# Side-chain swaps in an antibody Fv modelled against a SnoaL-like protein

The surface covered by the binder ran from a helical face, across a loop and a strand, to a further loop of the target, a SnoaL-like domain-containing protein from Hyphomicrobiales. All structures and binding outcomes were computed, not measured.

Target: MTFATPSPIKPTAHDLTERCRQTAADLVAAFAAQDIETIMSLFADDATYCDVQGAGQRGDEYHGKDAIRAAFLAGFDALGEHTYEAVAVAAEGTTAFASWVLIHGRADDPSAPRFDGADHFEMDENARVVLKKGWLKGLSAVLPEAA

Starting Fv: VH: DVQLQESGPSLVKPSQTLSLTCSVTGDSITNRPWSWIRKFPGNRLEYMGYVLTSGLANYNPSLKSRISITRDTSKNQYYLDLNSVTTEDTATYYCANKNLDYWGQGTLVTVSA VL: DIVLTQSPATLSVTPGNSVSLSCRASQSVWSWLHWYQQKSHESPRLLIKYADSLESGIPSRFRGRGRGTRFRLSINSVETEDFGMYFCQQDKGGRITFGGGTKLEIK

Co-folded model of the target and the binder:
């Protein structure tokens, strides 16, 4: 593909699906690095984040980029040293899913506790996240005070 | 067996755009993020930014208004454009993957009138 | 940004002797600090990831240690091919920074 200035032509459904899959993959990688600036650049202004914690059907909900940013930073602080490894990422249109492993420690430490997790994403026509809803195995083991 | 090679002009005049190409072999540029780094005279290294698998770029804030990192997946190349250069942009420029385990050999770019 | 301060700036050593290089971070980077060697007219080469994990193909005379804000690179029995620049680098939080480097030179 040669570089060209994009016209204001809307992408095809297949192109949008692939862009949304790539956004989900980039989000897992940005979370693995705690790269909050990249994370937040992938969100729409009016997005919703549904945390793995909380009593509601979808957990605690955070609305808008400021609240979401604060929630992500608080989660990084509560976890301490951690990273993620992507397992699978898929998309259909503007809906995407990622499965991953939370490593509570260093990736090169085989004794570091590991927990399966997943995220459901809904995205807009610019492949920016409008909903991030997560699941995590072993929540009470990794965040015992938050349980 | 991943190899990266920088190419582009060795001399750029002040106020112009510095444009460099990184050619990648042994891996597809869609498989991982790719970055640009520069080394100034006096051995100071600066991480300039990277492009994600989605094509989204993230830039060092000190360069954000002047820098662009893009790619052409059909050529397996990615690019650096640095606008409005001054003599302070004289450096050896390296391409590398984001995690910095594969580096190109570097290309010296001198900014001089 | 997280500032990495390397010391000393220059270290003169006779081959066969051992040396230790320091890198201090302005705030904790956990163990996410990496060491590079750069010889004249070459690109940087990754020596150690995550403070203490030796990269494949790097001689075992190189050893890293540290956590949080203080890190060291040791070279046991320096060889003539070891002279050059050494840089620490951190990538906690996605804002990659490098130390100012230590020049290892023959005494």

Residues of the binder's heavy chain (HC) and light chain (LC) were numbered sequentially along each chain. Initially, CDR-H2 lay against the target's helical Asp26, Thr38 and Leu42, while the LC met target Ala33, Glu81 and Arg106. Each mutant was compared with the working design, the best so far.

## 1. LC Arg95 to Glu

For binding to the target, swapping LC Arg95 to Glu was predicted to be very harmful. This CDR-L3 arginine had only grazed target Glu37, and the mutant could not be docked reliably. Placing one acid near another may have caused repulsion.

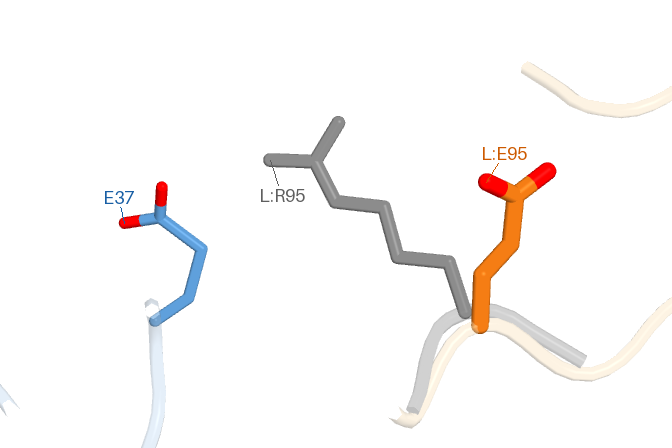
LC Arg95 to Glu near target Glu37, with the old side chain gray, the new one orange and target residues blue. Only one of the repeated predictions is pictured each time, with dashes for its possible hydrogen bonds; the text counts only contacts that most of the models share.

## 2. HC Leu52 to Lys, Thr53 to Lys and Leu56 to Asn

The short version for HC Leu52 to Lys, Thr53 to Lys and Leu56 to Asn was that predicted binding was much worse. In CDR-H2, the leucines had rested on target Asp26 and Leu42, and Thr53 had hydrogen-bonded to Asp26. No dependable pose emerged, suggesting that added positive charge could not replace that fit.

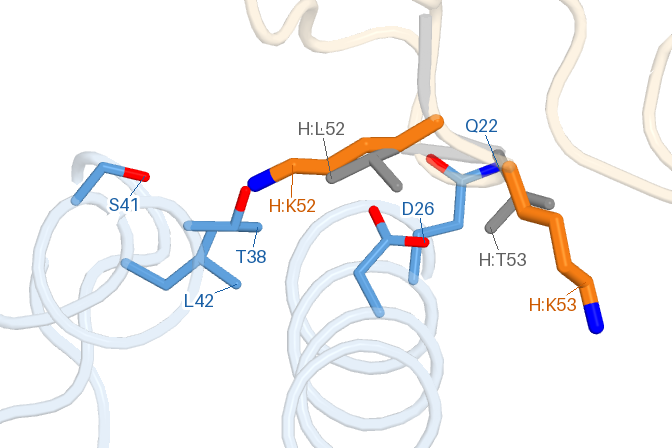
HC Leu52 to Lys and Thr53 to Lys, laid onto the earlier pose near target Asp26, Thr38 and Leu42.

## 3. LC Asp52 to Ala and Gly94 to Arg

LC Asp52 to Ala with Gly94 to Arg was expected to make a far looser binder. Position 52, in CDR-L2, lost its salt bridge to target Arg106. Arg94 formed one with target Glu37 but approached the like charge of target Arg69, and neighbouring LC Gly93 lost its backbone hydrogen bond to target Ala33. Either swap could have been responsible.

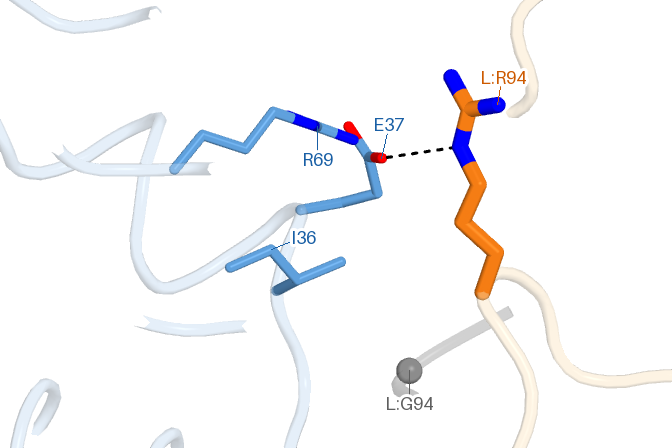
LC Gly94 to Arg near target Glu37 and Arg69, with the old binder laid onto the new pose.

## 4. LC Trp32 to Arg

LC Trp32 to Arg was predicted to benefit binding, and entered the working design. The CDR-L1 tryptophan had lain against target Ala33 and Thr83 and hydrogen-bonded to Glu81. Arginine kept the Ala33 contact and hydrogen-bonded to target Gln34 and the Ala32 backbone. A flexible donor apparently suited this junction of helix and loop.

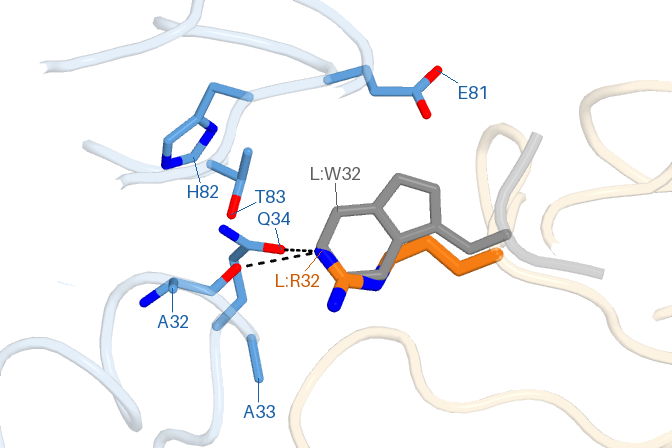
LC Trp32 to Arg beside target Ala32, Ala33, Gln34 and Glu81.

## 5. LC Arg32 to Phe, Asp52 to Lys and Ser53 to Thr

In short, LC Arg32 to Phe, Asp52 to Lys and Ser53 to Thr left predicted binding about the same, and were not kept. Phe32 traded hydrogen bonds for packing against target Ala33 and Gln34. Lys52 gave up the salt bridge but lay along target Arg106 and Asp108, while Thr53 bonded only to Asp108. Gains and losses may have cancelled.

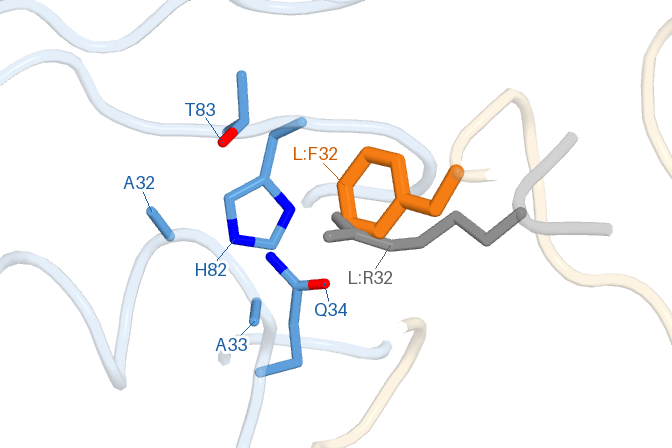
LC Arg32 to Phe beside target Ala32, Ala33 and Gln34.

## 6. HC Leu52 to Phe, HC Lys98 to Ile and LC Trp30 to Phe

HC Leu52 to Phe, HC Lys98 to Ile and LC Trp30 to Phe were computed to loosen binding greatly. Phe52 retained target Asp26 and Thr38 but not Leu42. Ile98, in CDR-H3, could not maintain the salt bridge to target Asp35, and the smaller ring at LC 30 no longer reached target Gln34. The cost could not be assigned to one swap.

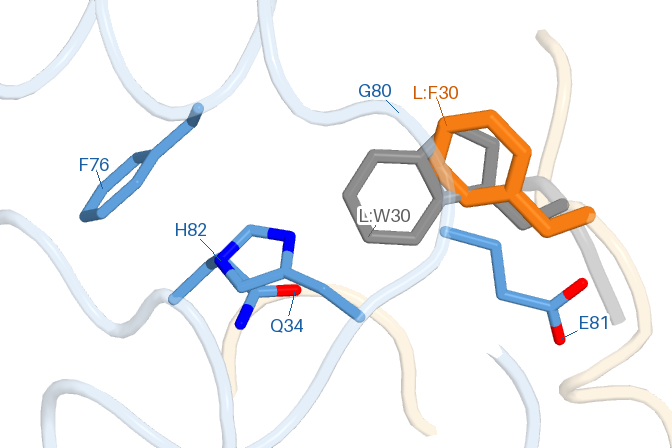
LC Trp30 to Phe beside target Gln34, Gly80 and Glu81.

## 7. HC Thr53 to Tyr and LC Glu55 to Ala

For binding, HC Thr53 to Tyr with LC Glu55 to Ala was predicted to be beneficial, and both were carried forward. Threonine had hydrogen-bonded to target Asp26. Tyrosine bonded there through the backbone and covered target Ala25, Asp26 and Ala29, where small alanines leave room for a ring. LC 55 made no lasting contact before or after, so tyrosine was the likelier contributor, although removing an acid may also have helped.

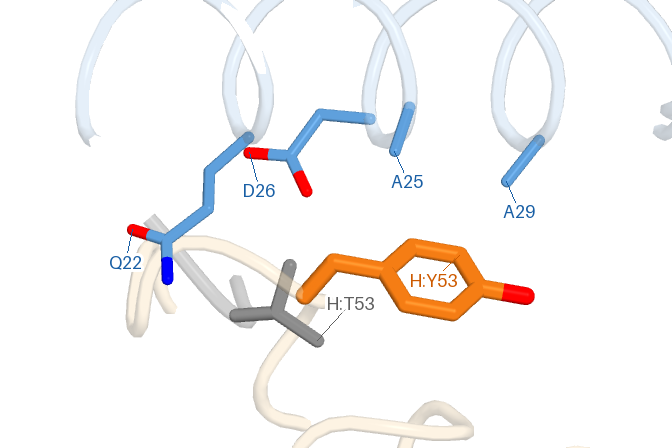
HC Thr53 to Tyr against target Ala25, Asp26 and Ala29.

## 8. HC Arg32 to Asn, LC Trp30 to Arg and LC Gly93 to Asn

The short account of HC Arg32 to Asn, LC Trp30 to Arg and LC Gly93 to Asn was a much weaker predicted interaction. HC 32 remained without stable contact. LC Arg30 merely skimmed target Gln34, Gly80 and Glu81, which tryptophan had covered, and LC Ser31 lost its bonds to Glu81. The backbone bond to target Ala33 shifted from LC 93 to Gly94, suggesting that CDR-L3 had been displaced.

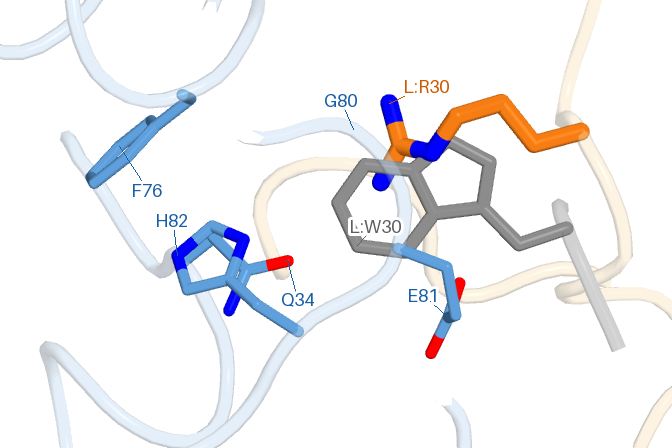
LC Trp30 to Arg beside target Gln34, Gly80 and Glu81.

## 9. HC Leu52 to Val

HC Leu52 to Val was predicted to make a looser binder than the working design. Valine still touched target Asp26, but HC Asn58 lost its hydrogen bond to target Asp35. The shorter side chain perhaps filled the space against the helix less well.

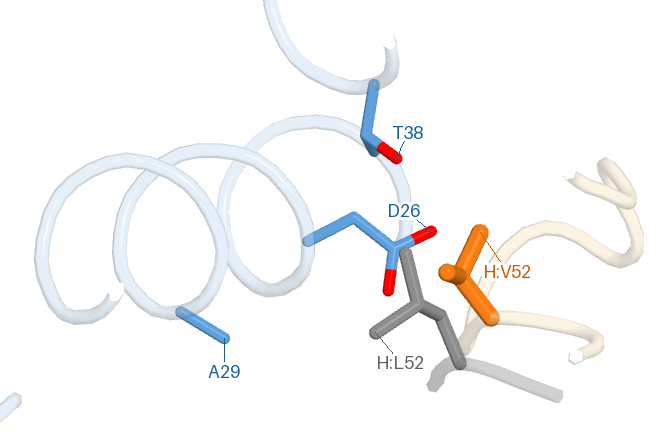
HC Leu52 to Val near target Asp26, Ala29 and Thr38.

## 10. HC Tyr53 to Arg, LC Asp91 to Tyr and LC Gly94 to Arg

HC Tyr53 to Arg, LC Asp91 to Tyr and LC Gly94 to Arg were together predicted to be very harmful. Arg53 and Arg94 formed salt bridges with target Asp26 and Glu37 respectively, while LC 91 still only brushed target Ala33. However, the ring's cover of target Ala25 and Ala29 disappeared, as did hydrogen bonds from HC Tyr50 and Asn58 to target Asp35, and from Asn58 to Thr38. The new ion pairs apparently could not compensate.

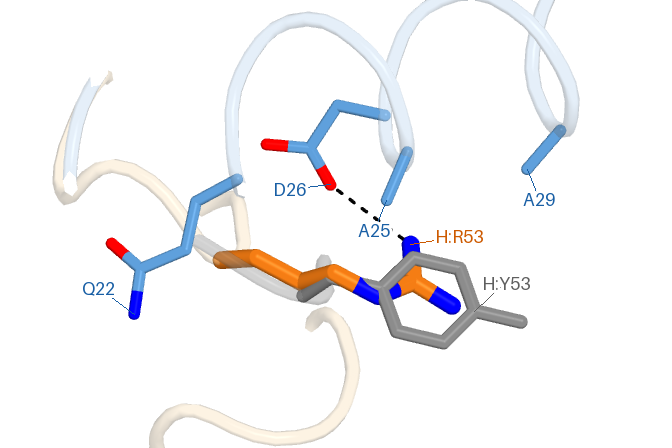
HC Tyr53 to Arg beside target Gln22, Ala25, Asp26 and Ala29.

## 11. HC Pro33 to Leu, HC Leu52 to Phe and LC Asp52 to Arg

Put briefly, HC Pro33 to Leu, HC Leu52 to Phe and LC Asp52 to Arg were predicted to improve binding, and all joined the working design. Leu33, in CDR-H1, came just within reach of target Ala29. Phe52 extended leucine's contact with target Asp26 to Ala29, Ala30 and Thr38. LC Arg52 exchanged its predecessor's salt bridge for packing against target Arg106, despite their like charges. Broader helix coverage was a plausible explanation, but Phe52 had also appeared in mutant 6, so any benefit probably depended on its context.

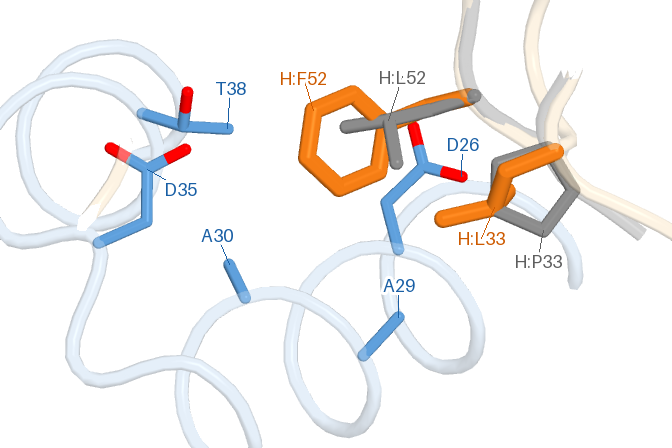
HC Leu52 to Phe and Pro33 to Leu near target Asp26, Ala29, Ala30 and Thr38.

## 12. LC Tyr50 to Ala and Gly94 to Thr

LC Tyr50 to Ala with Gly94 to Thr was expected to make the binder neither tighter nor looser, and neither swap was retained. Ala50 kept contact with target Arg106 but gave up Ala107 and Asp108. Thr94 hydrogen-bonded to target Asp35, which glycine had scarcely met, and to the Glu37 backbone, possibly offsetting that loss.

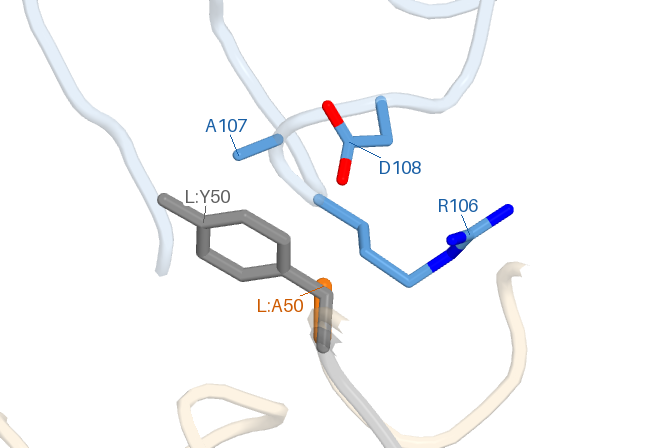
LC Tyr50 to Ala beside target Arg106, Ala107 and Asp108.

## 13. LC Gly93 to Ile

For binding, LC Gly93 to Ile was predicted to be harmful. The backbone hydrogen bond to target Ala33 gave way to glancing contact, and framework residue LC Arg67 lost its salt bridge to target Glu81. As with asparagine earlier, a side chain here seemed to obstruct the close approach that glycine allowed.

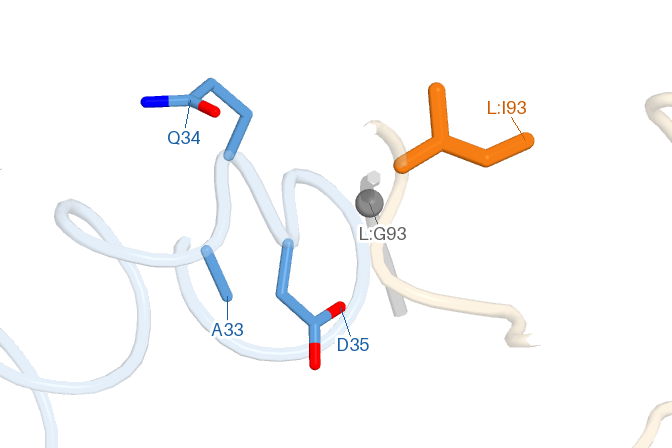
LC Gly93 to Ile beside target Ala33, Gln34 and Asp35.

## 14. LC Ser31 to Asn

The short version for LC Ser31 to Asn was worse predicted binding. Serine had hydrogen-bonded to target Glu81 through side chain and backbone, whereas asparagine kept only the contact with target Arg106. The longer amide presumably could not reproduce the hydroxyl's geometry.

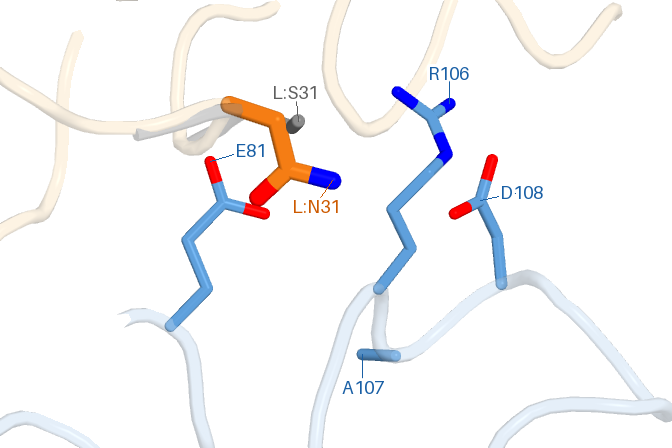
LC Ser31 to Asn near target Glu81 and Arg106.

## The resulting design and the target's preferences

Mutant 11 was the best overall, with a confidently modelled interface and far better predicted binding than the start. It carried HC Leu33, Phe52 and Tyr53, and LC Arg32, Arg52 and Ala55.

Final Fv: VH: DVQLQESGPSLVKPSQTLSLTCSVTGDSITNRLWSWIRKFPGNRLEYMGYVFYSGLANYNPSLKSRISITRDTSKNQYYLDLNSVTTEDTATYYCANKNLDYWGQGTLVTVSA VL: DIVLTQSPATLSVTPGNSVSLSCRASQSVWSRLHWYQQKSHESPRLLIKYARSLASGIPSRFRGRGRGTRFRLSINSVETEDFGMYFCQQDKGGRITFGGGTKLEIK

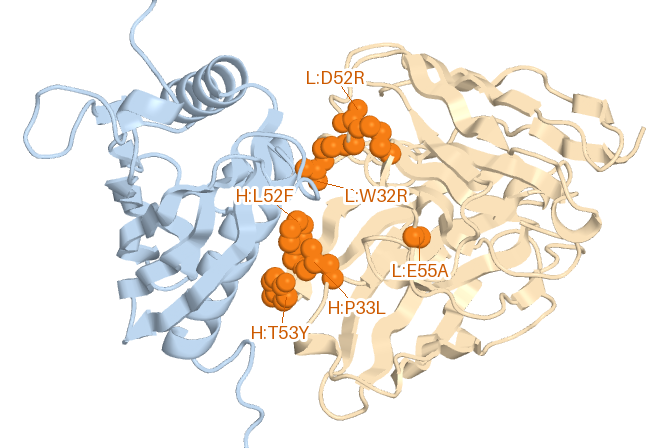
The final complex, with the target pale blue, the binder pale orange and side chains differing from the start as orange spheres.

On the target's helical face around Asp26 and Ala29, the predictions favored aromatic rings at HC 52 and 53, although neither was tested alone. These were supported by HC Ser54, Tyr50 and Asn58, hydrogen-bonding to target Asp26, Asp35 and Thr38. Between target Ala32 and Glu81, they favored a broad ring at LC 30, a small hydroxyl at LC 31, arginine over tryptophan at LC 32, and glycine at LC 93. The site facing target Arg106 appeared more tolerant and did not require an acid at LC 52.

The predictions argued against shortening HC 52, enlarging LC 31 or 93, and placing an acid at LC 95. Every mutant that put a basic residue at HC 53 or LC 94 also fared poorly, though always with other swaps. Overall, the models favored close packing and preserved hydrogen bonds over new salt bridges formed at their expense.